User: How does a nanobody grip a site where charged side chains, many of them arginines, lie beside hydrophobic patches on helices? The target is a bacterial death-on-curing family toxin from a type II toxin-antitoxin system.

Target: MTNRTEPRWVGEPTALALHDRQLAEHGGPSGIRDAGMLGSALARAVNQWSYGEDDLCALAAAYAFGLTRNHPFADGNKRTAWVTARLFLRKNGLSLSFEELDAIRTVERLAADELSEDELADWFRQHLA

Starting nanobody, numbered sequentially along its chain: QLQLVETGGGLVKPGGSLRLSCVVSGFTVGLYIVAWVRQAPGKELEWVSSIDLLDDDIYYEDSVKGRFTISTDNAKNTLYLQMSSLKPEDTAVYYCARLDDDTLEFAYWGQGTQVTVSS

The predicted pose of the binder on its target:
Amino acid sequence: MTNRTEPRWVGEPTALALHDRQLAEHGGPSGIRDAGMLGSALARAVNQWSYGEDDLCALAAAYAFGLTRNHPFADGNKRTAWVTARLFLRKNGLSLSFEELDAIRTVERLAADELSEDELADWFRQHLA
Amino acid sequence: QLQLVETGGGLVKPGGSLRLSCVVSGFTVGLYIVAWVRQAPGKELEWVSSIDLLDDDIYYEDSVKGRFTISTDNAKNTLYLQMSSLKPEDTAVYYCARLDDDTLEFAYWGQGTQVTVSS
Repeated sequence: MTNRTEPRWVGEPTALALHDRQLAEHGGPSGIRDAGMLGSALARAVNQWSYGEDDLCALAAAYAFGLTRNHPFADGNKRTAWVTARLFLRKNGLSLSFEELDAIRTVERLAADELSEDELADWFRQHLA
Repeated sequence: QLQLVETGGGLVKPGGSLRLSCVVSGFTVGLYIVAWVRQAPGKELEWVSSIDLLDDDIYYEDSVKGRFTISTDNAKNTLYLQMSSLKPEDTAVYYCARLDDDTLEFAYWGQGTQVTVSS
């Protein structure tokens, strides 16, 4: 039997709060560069789930990929993508264990278009605690 | 265990310079937002400067722009604050801190180093 449990999502208010806190009010350029791009990036995971994707690591990868590619903020897009994906996993009961230099390399490869969304999902699966 | 240890504070005359160091263990500086925060006597904590190496972003509070420089030495896992043109208003305990990715608060702090700017 496969009863689908809808994941706990990271929505736009939470993503904005993640971004704003990470950049500190006194340091970073103000906020959002493109609200439509932010909405589109966050919808990616929800849309994948609605079409049958049940793997939380694949959905986390959708968050990070969408935010990195859509670049919705003036600054801090890579970090927001990384932290949003991790928050999504944690909200859904999963945590990661990884070497921090490996995590840095992985985020950099994603941002450089050198790591696919599917490869990122695999990376998350391999590093579930 | 996460540990941040500040050094380099002291007594300096107005117009002088100091370099603060924060040696970090238990985490990699480049993965997190790290910051300098200060507290003058009887005042609230005041954010001074932050660095995010993942995004290549550096930020300064307006009153220190042009006088203070934040930097890192990743090989030594160390954060620095180079302070110049110091003013009596810069007198404070200076802390280095790391943002917690889960709570999004500065949750890991050193014990601080005292900077005193006076004649």

Advisor: It must satisfy the charges while fitting the nonpolar surface between them. All structures and binding effects here are computed, not measured. Each mutant is compared with the incumbent, the best design so far.

User: Would L31P with V34M make the binder better? In CDR1, L31 touches target E100, A103 and I104, and its backbone hydrogen-bonds to R79. Binder V34 has no steady contact.

Advisor: Probably not; it looks far worse, with no reliable pose. Proline may distort the loop, though either replacement could be responsible.

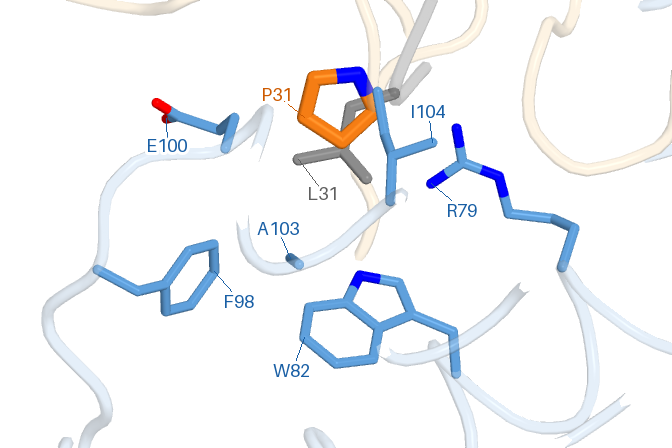
L31P (old side chain gray, new orange) with target R79, E100, A103 and I104 (blue). Each close-up shows one of several predicted models, with close polar atoms joined by dashes; the text counts only contacts that most of the models share.

User: Is L54F harmful or helpful? This CDR2 leucine meets target R79 and V107, and its backbone hydrogen-bonds to K78.

Advisor: Very harmful, by prediction. No convincing complex forms, perhaps because a rigid ring fits poorly in leucine's space.

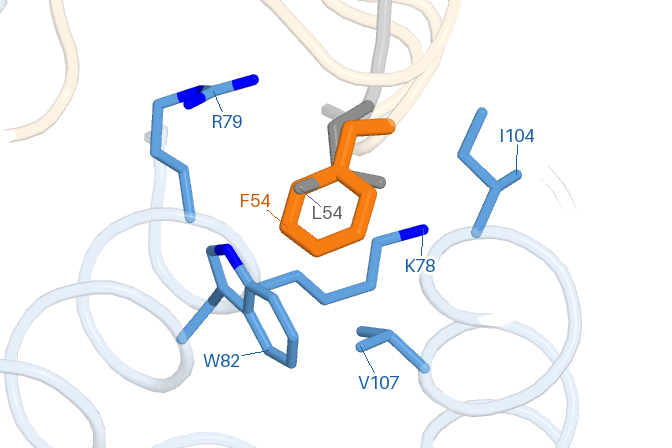
L54F with target K78, R79 and V107.

User: Report the expected outcome of V29L with D102F. V29 in CDR1 has no steady contact; D102 in CDR3 forms a salt bridge with target R90.

Advisor: Likely improved, and this mutant becomes the incumbent. F102 lies against target R86, L87 and R90, while binder L29 still makes no lasting contact. The ring plausibly suits leucine and the arginines' hydrocarbon stems, but neither replacement is tested alone.

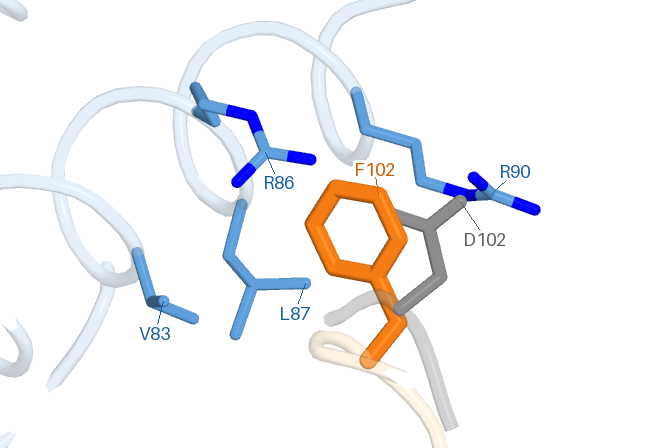
D102F with target V83, R86, L87 and R90.

User: Tighter or looser binding after I33T? This CDR1 isoleucine rests against target Q22, H26 and R79.

Advisor: Much looser, in the prediction, with no dependable pose. Smaller, polar threonine probably gives up useful packing.

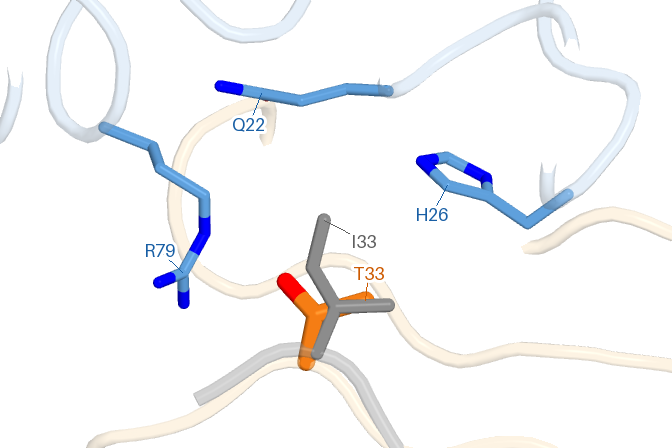
I33T laid onto the incumbent's pose, with target Q22, H26 and R79.

User: Would Y32Q with Y59N improve the binder? Y32 in CDR1 hydrogen-bonds to target E100. Y59 in CDR2 covers target H26 through P29 and hydrogen-bonds to D75.

Advisor: Probably not; it looks far worse, and its placement is uncertain. The amides may lack tyrosine's reach and flat surface, though their effects cannot be separated.

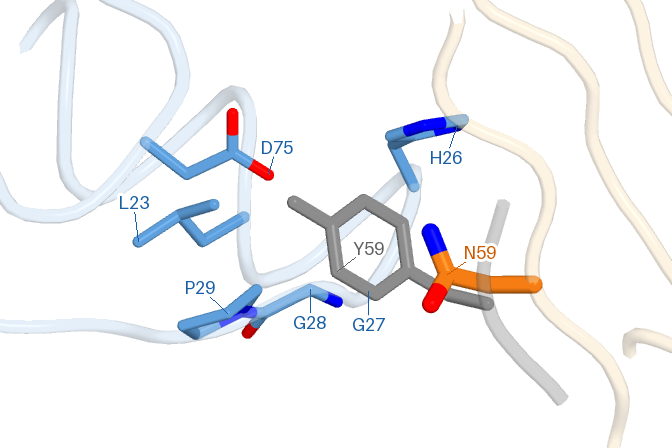
Y59N with target H26, G27, G28, P29 and D75.

User: Does L31M harm or help? In the incumbent, L31 touches target W82, E100, A103 and I104.

Advisor: It is predicted to harm. Methionine keeps the same contacts, so they do not explain the loss; its greater flexibility might.

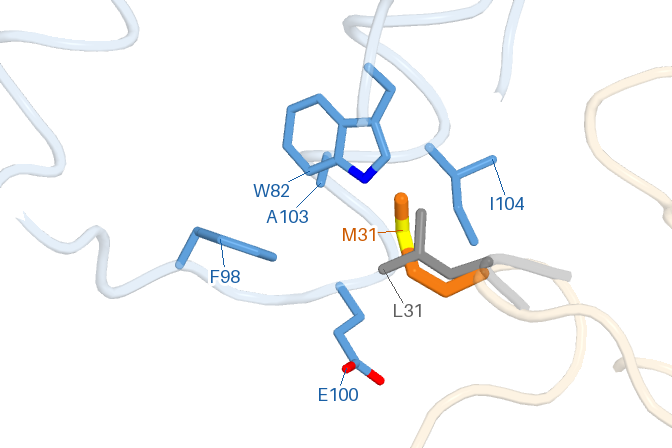
L31M with target W82, E100, A103 and I104.

User: What is expected of D55E? In CDR2, D55 touches target G76 and K78 and hydrogen-bonds to the backbone of N77, K78 and R79.

Advisor: Likely comparable, so the incumbent stays. Glutamate keeps those bonds but approaches negatively charged target D75, which binder D57 stops touching. Either carboxylate seems to suit this backbone.

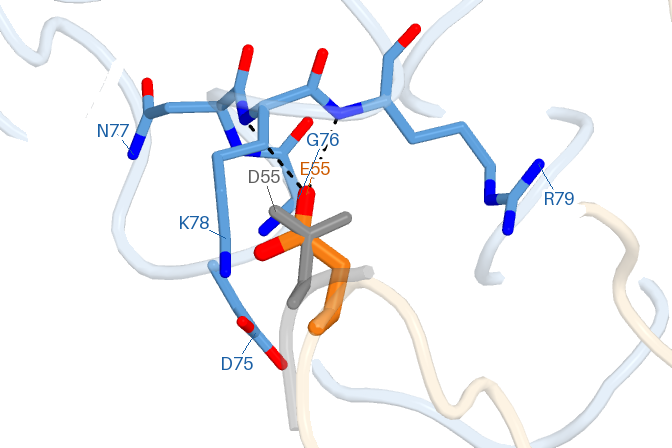
D55E with target D75 through R79.

User: Tighter or looser after L31W with I33Q? L31 sits against target W82 and I104, and I33 against target Q22, H26 and R79.

Advisor: Much looser, as modelled. Tryptophan also reaches target V107, while glutamine trades packing for a hydrogen bond to H26. Binder D101 loses its salt bridge to target R79, and binder W47 and D52 lose some packing. Together the replacements may unsettle their neighbours.

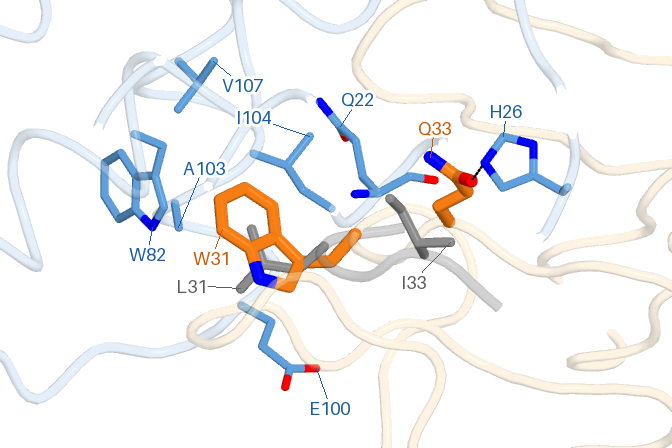
L31W and I33Q with target Q22, H26, W82, I104 and V107.

User: Would I33Y with D101L be better? I33 touches target Q22, H26 and R79. D101 in CDR3 forms salt bridges with target R79 and R86.

Advisor: Probably not; it looks far worse and finds no clear pose. Crowding by tyrosine, lost charge pairing or both could explain it.

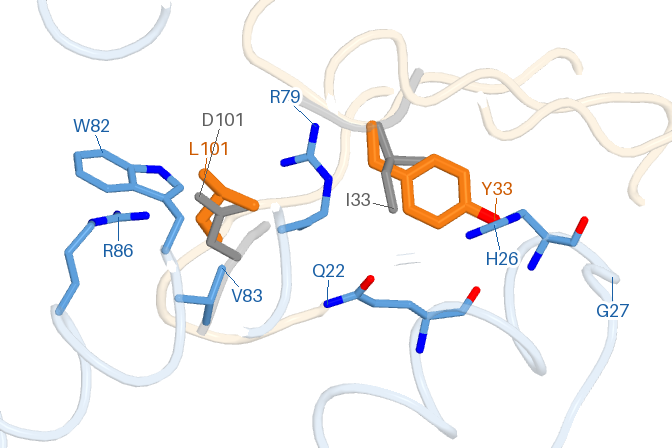
D101L and I33Y laid onto the incumbent's pose, with target Q22, H26, R79 and R86.

User: Is L31R with L53N harmful or helpful? L31 occupies the target patch around W82 and I104; binder L53 in CDR2 has no steady contact.

Advisor: Predicted to be very harmful. The nanobody sits differently, with R31 near the like charge of target R21. The largely nonpolar patch probably disfavors arginine, although L53N may contribute.

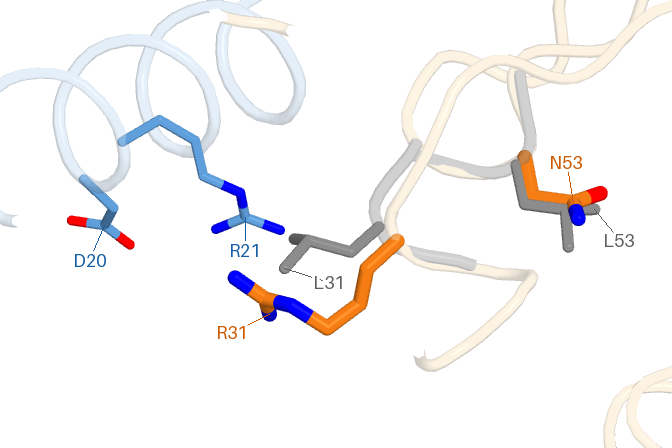
L31R and L53N, with the incumbent laid onto the mutant's pose, beside target D20 and R21.

User: Report the expected outcome of L54F with D55S. L54 contacts target R79, I104 and V107, while D55 bonds to the target backbone from N77 to R79.

Advisor: Likely much impaired. Phenylalanine touches more of the target, including W82, but serine loses the backbone bonds and only grazes G76 and K78. L54F already fares badly alone, so serine's share is unclear.

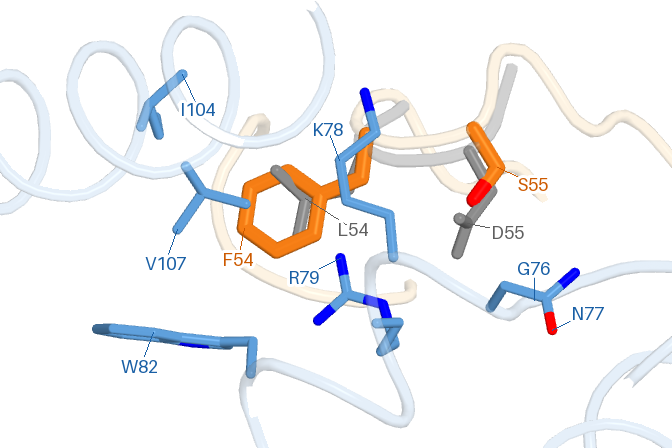
L54F and D55S with target G76, N77, K78, R79 and W82.

User: Tighter or looser after G30F? This CDR1 glycine just brushes target R79 and I104.

Advisor: Looser, by prediction. Binder F30 and T28 both gain packing against target I104, so the contacts do not explain it. The loop may need glycine's backbone freedom.

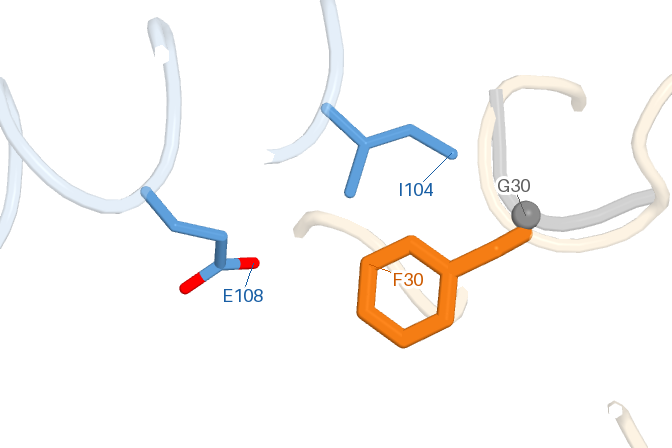
G30F with target I104 and E108.

User: Would L54D, replacing the leucine against target R79, I104 and V107, make the binder better?

Advisor: Probably not; it looks far worse, without a trustworthy pose. Despite the positive charges nearby, this spot seems to need leucine's nonpolar shape.

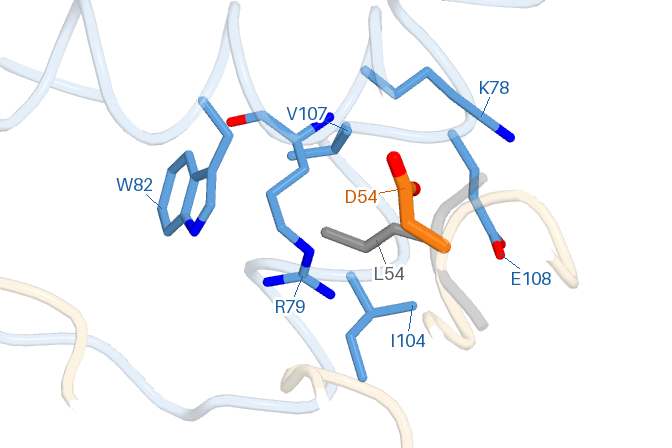
L54D laid onto the incumbent's pose, with target K78, R79, I104, V107 and E108.

User: Is F102I harmful or helpful? The ring lies against target R86, L87 and R90.

Advisor: Very harmful, as computed. The pose changes, and isoleucine meets target R21 and E25 instead. Hydrophobicity alone appears insufficient; a side chain branched near the backbone may fit badly here.

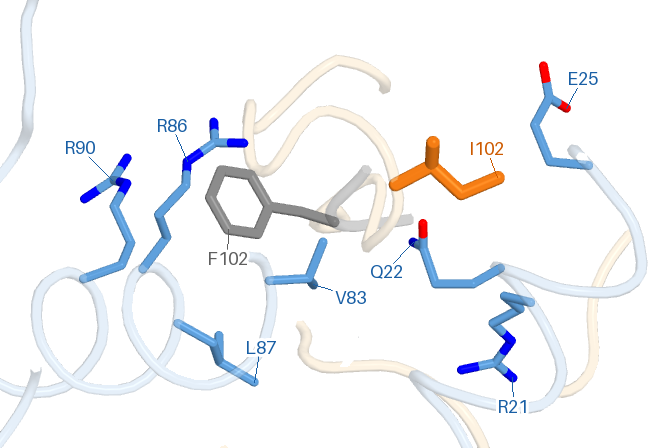
F102I with target R21, E25, R86, L87 and R90.

User: What outcome is expected for L104G? This CDR3 leucine contacts target L18, R21 and Q22.

Advisor: Likely improved, so the replacement is kept. Glycine only skims target R21 and H26. Lost packing does not explain a gain, but added flexibility might let CDR3 settle more comfortably.

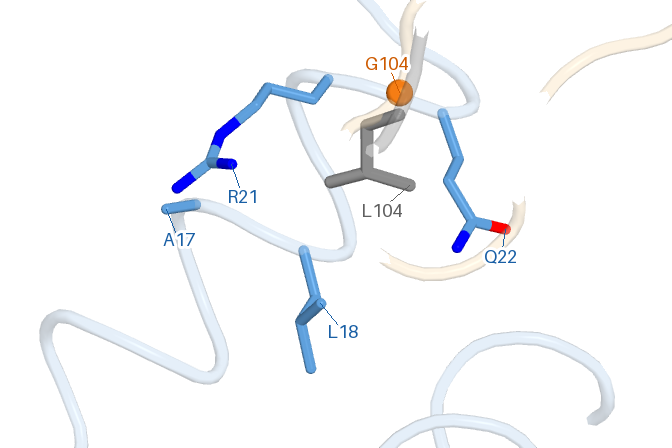
L104G with target A17, L18, R21 and Q22.

User: Which design is best overall?

Advisor: The one carrying V29L, D102F and L104G. It is predicted to bind far better than the start, with a confidently modelled interface.

Final sequence: QLQLVETGGGLVKPGGSLRLSCVVSGFTLGLYIVAWVRQAPGKELEWVSSIDLLDDDIYYEDSVKGRFTISTDNAKNTLYLQMSSLKPEDTAVYYCARLDDFTGEFAYWGQGTQVTVSS

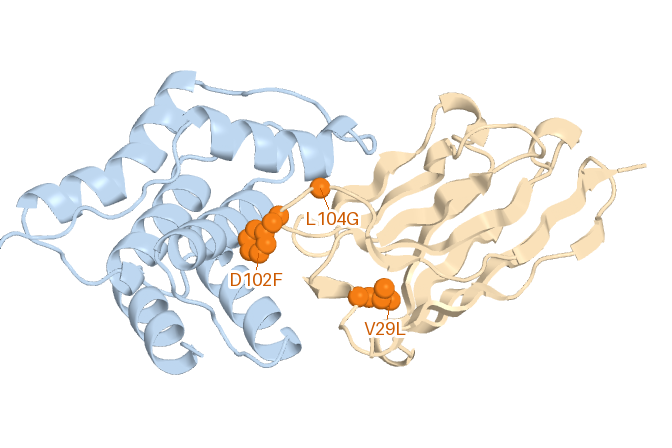
The final complex, target pale blue and binder pale orange, with side chains that differ from the start as orange spheres.

User: What does this target want from a binder?

Advisor: The predictions favor acidic groups around target R79, flanked by closely fitted nonpolar side chains. Binder D52 and D101 pair with that arginine, D101 also reaches target R86, and either aspartate or glutamate at binder position 55 holds the adjacent target backbone.

On the binder, they favor leucine at 31 and 54, isoleucine at 33, phenylalanine at 102, and glycine at 30 and 104. The hydroxyl-bearing T28 and Y32 bond to target E100, and binder Y59 to target D75, though none is tested individually.

They disfavor charge or extra bulk at 31 and 54, polarity at 33, and isoleucine at 102. More contact is an unreliable guide: several larger side chains touch more of the target in mutants predicted to bind less well.